The binder in this study, a 123-residue nanobody, covered a surface of the bacterial addiction module toxin RelE where helices and strands come together. Leucines and isoleucines made much of that surface hydrophobic, while its helices also presented arginines and glutamates. All structures and binding outcomes described here were computed, not measured.

Target sequence: MEFIETPTFTRLILELLTDDEYRELQNLLIEDPERGEIIKGGGGIRKVRYALPGRGKSGGIRVIYYLVAKESQILMLLAYPKSRKDNLTDRETAILRSIVKEL

Starting binder: QVQLQESGGGLVQAGGSLRLSCAASERNLDTFSVGWFRQAPGREREFLAQIIAFSDPTYYAESVKDRTTISRDNAKNTVYLEMNNLNADDTGIYFCAAELFFKSRLVPQYDYWGQGTQVTVSS

A model of the two together, with the target as the first chain:
Amino acid sequence: MEFIETPTFTRLILELLTDDEYRELQNLLIEDPERGEIIKGGGGIRKVRYALPGRGKSGGIRVIYYLVAKESQILMLLAYPKSRKDNLTDRETAILRSIVKEL
Amino acid sequence: QVQLQESGGGLVQAGGSLRLSCAASERNLDTFSVGWFRQAPGREREFLAQIIAFSDPTYYAESVKDRTTISRDNAKNTVYLEMNNLNADDTGIYFCAAELFFKSRLVPQYDYWGQGTQVTVSS
């Protein structure tokens, strides 16, 4: 299983998770790549929740990703804390759909 | 391609404030991470602030974080830099830069740069 990060995801994840926490998230997705819920209208993008129990925060983060099953690849698109954002807008979803459609 | 245009520079008195605009043509900035930089004569370009694509988290250089705000107005396709309590060391050319969300090389780096706008702080 290969993880591919957008530049935006790379900037976001460095601020949100430690290396060990990110490795744990990657392992969860390796165990079950379809763990995240399909985002309606996103062309197959998924949203998964990752809890941050060691940080004193209760909300955790959301990770938006796309599973390229035939290539055994996961494209990591976005990450954000629940407190900042719960759901993508329709515009954001459409933009991500257009990106993953080109893959 | 995106073309970036900075505006709002000029002469400002010490202790005053500035509000710079970074407007884009041809493409919406809402899917770009946008950074502000400045360069004084004889010095290297200095990062000031950035706003990250989609979710809009903001990050600031330590030297200016207490008096600086970056924001985005998607309706106007513009990113702003506000800085208060200016001093002579703030004199320089201010640049905005934009980073593609998805590109063939998936390394964080700013892909498009504006021409810059001069800010001069008089004492």

Residues are numbered sequentially along each chain, without an antibody numbering scheme. Every substitution was made in the binder and compared with the baseline, the best design up to that point.

## Variant 1: D30E

With D30E in CDR1, the complex was predicted to be much less stable. The original aspartate formed a salt bridge with target R91. Glutamate, one methylene longer, kept the bridge and also packed against that arginine, so the contacts did not explain the decline. The starting design remained the baseline.

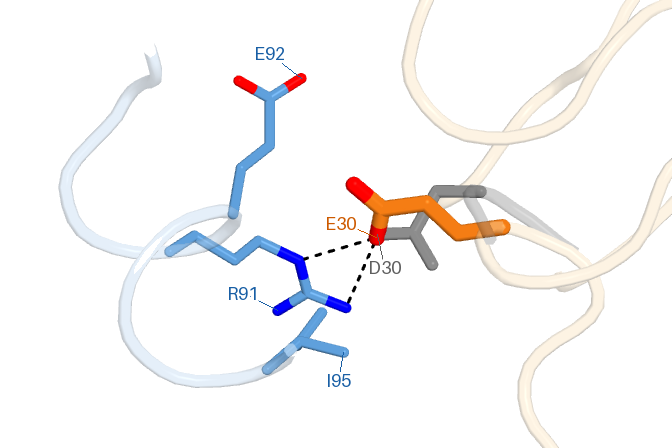
D30E near target R91, E92 and I95, with the old side chain in gray, the new one in orange and target residues in blue. Throughout, dashed lines are the polar contacts of just the one model drawn; the text counts only contacts that most of the models share.

## Variant 2: S33Q

Introducing S33Q into CDR1 sharply decreased the predicted affinity. The serine had only grazed target T8, and with glutamine no reliable binding arrangement emerged. The longer side chain may have needed more room than this position offered. Serine was kept.

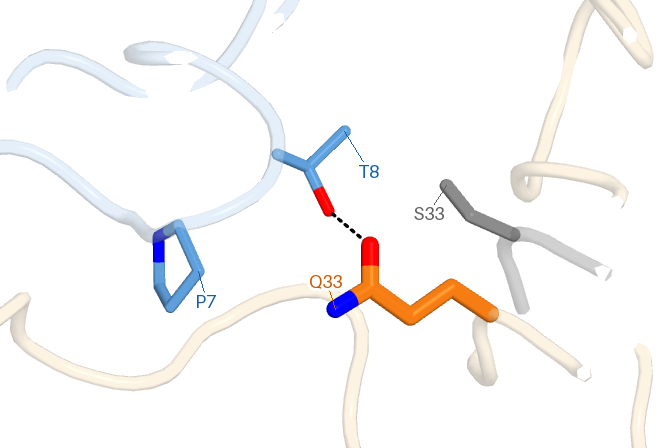
S33Q beside target P7 and T8.

## Variant 3: D30Y+F54L

D30Y+F54L, spanning CDR1 and CDR2, produced far looser modelled binding than the baseline. Binder D30 had paired with target R91, and binder F54 had rested against target L78, E92 and L96. The variant could not be placed on the target with confidence. Losing the negative charge was a plausible cause, but the two effects could not be separated, and the pair was discarded.

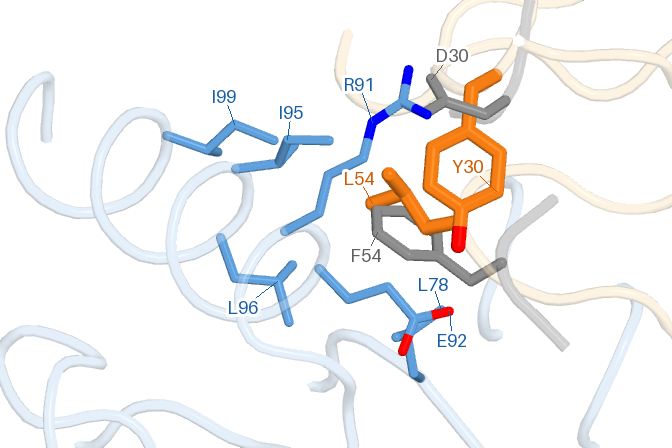
D30Y+F54L with target L78, R91, E92, I95, L96 and I99.

## Variant 4: I52L+F54L

Computationally, the binder carrying I52L+F54L in CDR2 bound more favorably than the baseline. Binder L52 kept the isoleucine's contacts with target R11 and L12 and reached T8 as well. Binder L54 still met target L78 and L96 but exchanged the charged E92 for the hydrophobic I95, a more natural partner for a nonpolar side chain.

The better fit suggested by these contacts apparently outweighed losses in CDR3, where binder E99 stopped packing against target R11 and binder P108 left target T10 and R11. Neither leucine could take sole credit, and both entered the baseline.

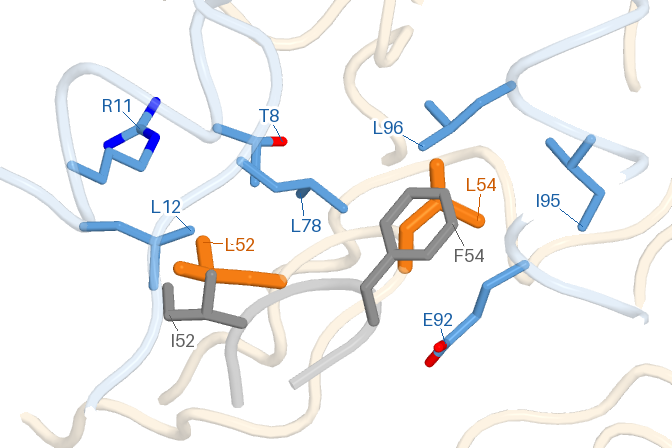
I52L+F54L among target T8, R11, L12, L78, E92, I95 and L96.

## Variant 5: N28E+A53V

Here N28E+A53V lowered predicted binding greatly. In CDR1, binder E28 turned a glancing contact with target R91 into a salt bridge. In CDR2, binder V53 packed against target T8, where alanine had lightly touched T8 and L78. However, binder F101 lost target L78, and binder L54 came against target E92. The bulkier valine may have disturbed the neighboring packing, although it was not tested alone. Neither substitution was retained.

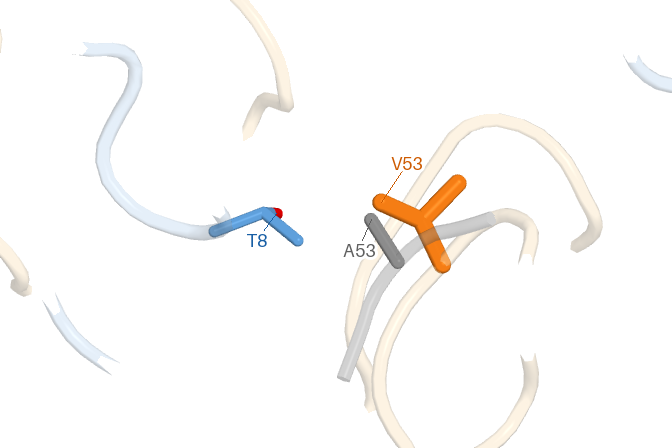
A53V next to target T8.

## Variant 6: V107L

Versus the baseline, V107L was predicted to bind worse. Neither valine nor leucine at this CDR3 position made lasting contact with the target, so the interface offered no direct explanation. An effect on loop shape was possible, and valine stayed.

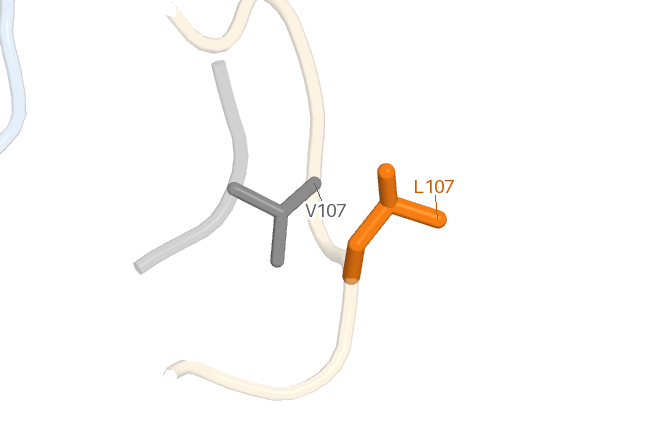
V107L, with the old binder laid onto the new pose and no target residue close enough to draw.

## Variant 7: F101Y+F102W

Once the binder acquired F101Y+F102W in CDR3, the modelled complex was far less stable. Binder F101 had nestled among target T6, T8, L77, L78, L96 and I99, while binder F102 lay against target L75 and L103. The variant had no dependable pose. Both replacements added bulk and a polar group, which may have suited this largely hydrophobic patch poorly. Both phenylalanines were kept.

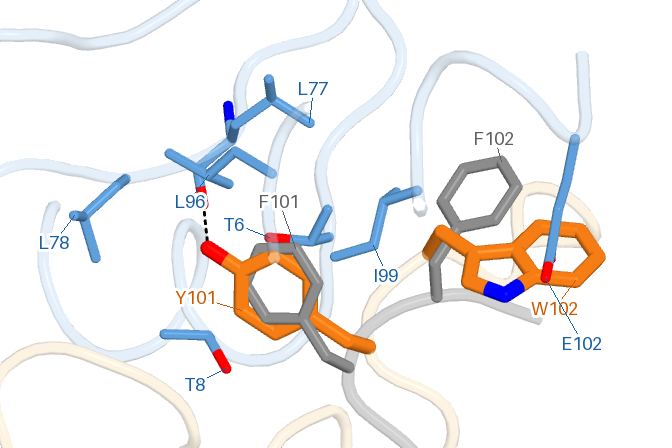
F101Y+F102W with target T6, T8, L77, L78, L96, I99 and E102.

## Variant 8: N28S

Introducing N28S into CDR1 markedly decreased the computed affinity. Asparagine had brushed target R91, whereas the shorter serine made no persistent contact. So marginal a loss hardly accounted for so large a drop. The baseline was unchanged.

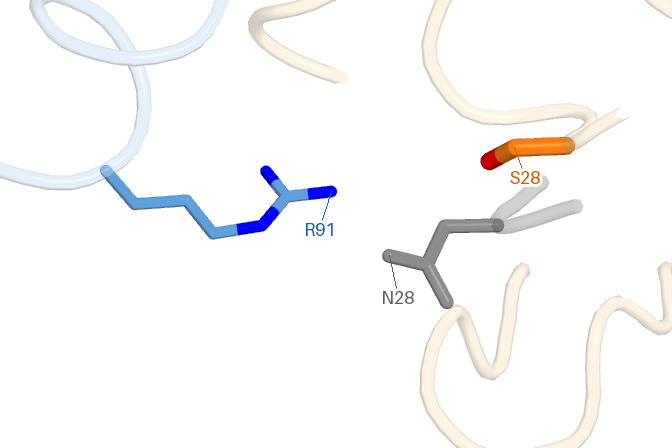
N28S near target R91.

## Variant 9: F101Y

F101Y alone produced much looser predicted binding than the baseline. The CDR3 phenylalanine's packing against target T6, T8, L77, L78, L96 and I99 gave way to an uncertain pose. Tyrosine differs only by a hydroxyl, which is costly to bury without a hydrogen-bond partner and may not have fitted here. This substitution was thus damaging even without F102W, and it was dropped.

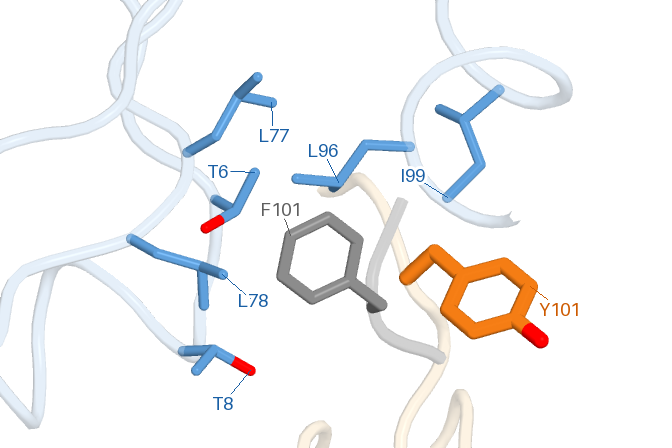
F101Y amid target T6, T8, L77, L78, L96 and I99, with the variant laid onto the earlier design's pose.

## Variant 10: F101L+P108D

In the calculations, the binder carrying F101L+P108D in CDR3 compared very unfavorably with the baseline. No trustworthy complex was obtained. Leucine may have underfilled the hydrophobic site that binder F101 had occupied. Binder P108 had no stable target contact, but replacing a rigid proline with a charged residue could have altered the loop. The cause remained unresolved, and the baseline stood.

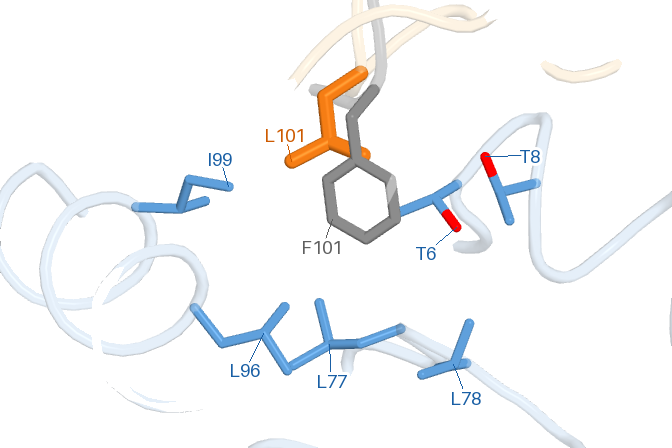
F101L with target T6, T8, L77, L78, L96 and I99.

## Variant 11: Y59L+V107I

Here Y59L+V107I lowered modelled binding steeply. Binder Y59 in CDR2 had packed against target E15, while binder V107 in CDR3 had no regular partner on the target. The variant's placement was unreliable. Leucine lacks both the ring and the hydroxyl that tyrosine can offer a glutamate, but the isoleucine might also have contributed. Neither was carried forward.

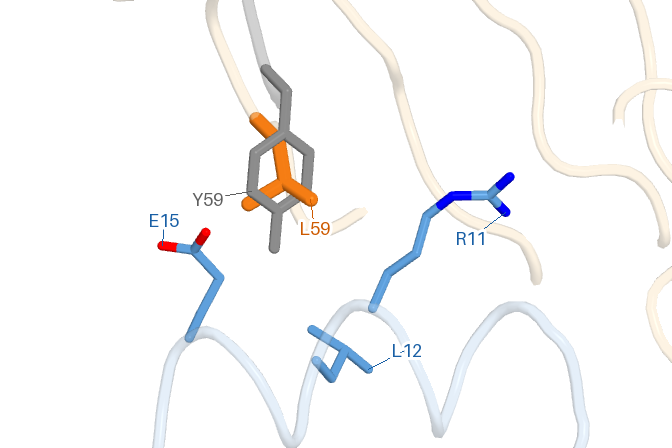
Y59L near target R11, L12 and E15.

## Variant 12: A53S+L54F

Versus the baseline, A53S+L54F in CDR2 was predicted to bind far worse. Binder A53 had skimmed target T8 and L78, and binder L54 had packed against target L78, I95 and L96. The new pair yielded no convincing pose. Because the starting design had accommodated F54, the ring alone was an incomplete explanation; the polar serine or the combination with binder L52 may have mattered. Alanine and leucine stayed.

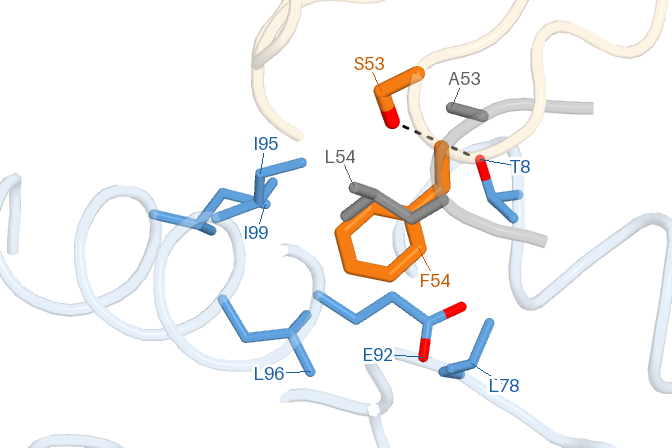
A53S+L54F with target T8, L78, E92, I95, L96 and I99.

## Variant 13: S104R

With S104R in CDR3, the complex was predicted to be more stable. Serine had made no sustained contact, whereas the long arginine just reached target I4 on a strand. Its aliphatic stem may have extended the hydrophobic contact, though so light a touch explained little. S104R joined the baseline.

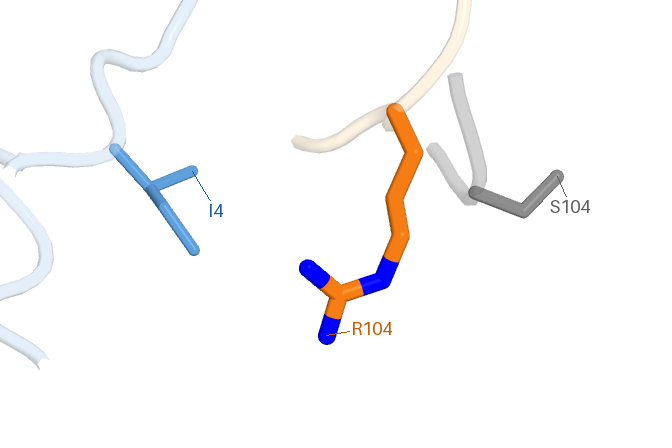
S104R beside target I4.

## Variant 14: N28S

Introducing N28S into the updated baseline left the predicted affinity essentially unchanged. This time serine, like asparagine, lightly touched target R91. The large penalty in variant 8 therefore seemed to reflect the surrounding sequence or uncertainty in the prediction, more than a strict need for asparagine in CDR1. With nothing gained, N28 was retained.

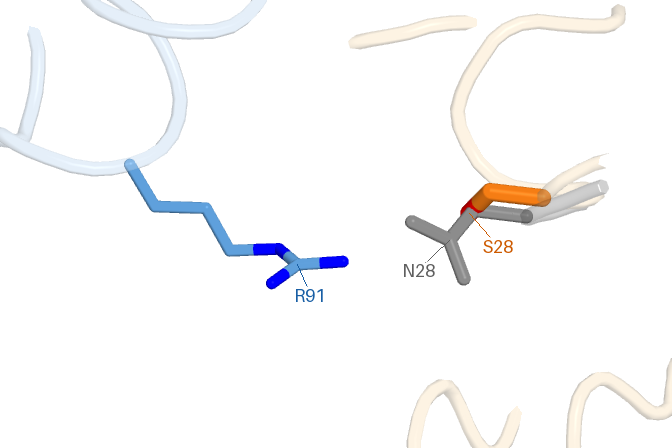
N28S with target R91.

## Variant 15: L52I

L52I, a reversion in CDR2, produced much looser computed binding than the baseline. Isoleucine kept target R11 and L12 but lost T8, and the hydrogen bond from binder S33 to target T8 also disappeared. A new contact between binder P57 and target R84 did not compensate. The two isomers differ in where they branch, so this single substitution suggested that leucine's shape fitted better around target T8. Leucine stayed.

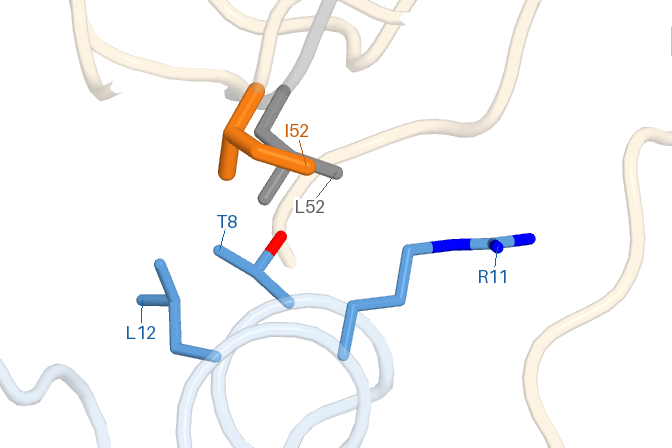
L52I against target T8, R11 and L12.

## Variant 16: D30E

Computationally, the binder carrying D30E bound more favorably than the baseline. The CDR1 glutamate preserved the salt bridge with target R91, although it lay near the like charge of target E92. The contacts gave no clear reason for the gain. The same substitution had fared badly in variant 1, so its value may have depended on the intervening changes in CDR2 and CDR3. It was adopted.

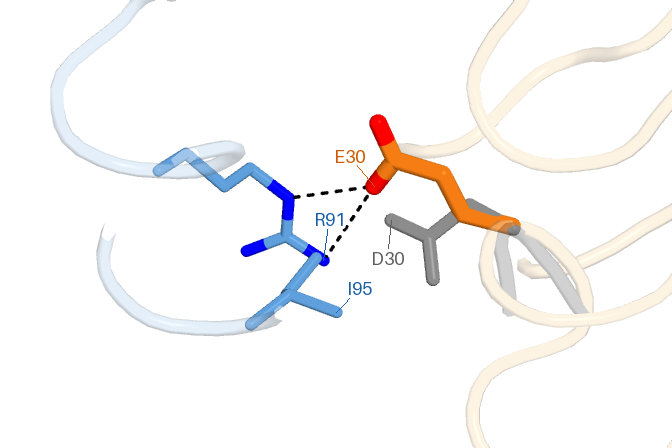
D30E near target R91 and I95.

## The resulting design

The best design overall carried D30E+I52L+F54L+S104R. It was predicted to bind far better than the starting nanobody, with a confidently modelled interface.

Final binder: QVQLQESGGGLVQAGGSLRLSCAASERNLETFSVGWFRQAPGREREFLAQILALSDPTYYAESVKDRTTISRDNAKNTVYLEMNNLNADDTGIYFCAAELFFKRRLVPQYDYWGQGTQVTVSS

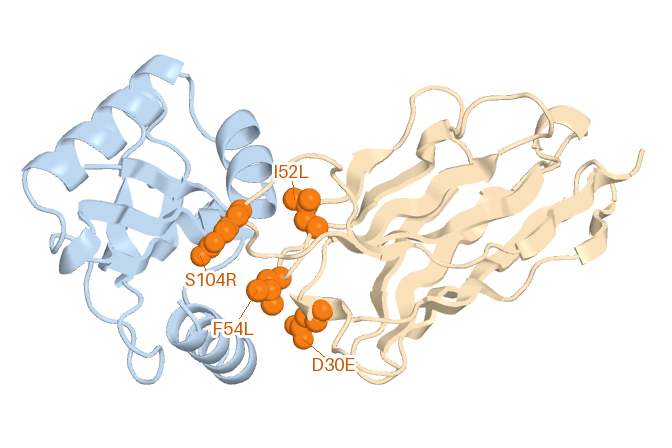
The whole final complex, with the target in pale blue, the binder in pale orange and side chains that differ from the start as orange spheres.

## What RelE wants from a binder

The predictions favored a hydrophobic core of closely matched shapes. Binder F101 filled the site formed by target T6, T8, L77, L78, L96 and I99, and binder F102 covered target I4, L75 and L103. Leucine was preferred at binder position 52, against target T8, R11 and L12. Binder L54, against target L78 and I95, was also part of the favored design, though never tested alone.

Polar contacts completed the modelled interface. An acidic residue at binder position 30 paired with target R91, with glutamate preferred only in the later background. Binder S33, Q50 and Y59 formed hydrogen bonds to target T8, R11 and E15, respectively. Arginine was favored over serine at binder position 104.

The predictions argued against tyrosine at binder position 101, glutamine at 33, isoleucine at 52 and leucine at 107. Replacements of A53, Y59 and F102 fared poorly too, but only in pairs, so that evidence was weaker. An added salt bridge did not ensure better predicted binding, and the differing results at binder positions 28 and 30 argued for reassessing a substitution whenever the rest of the binder had changed.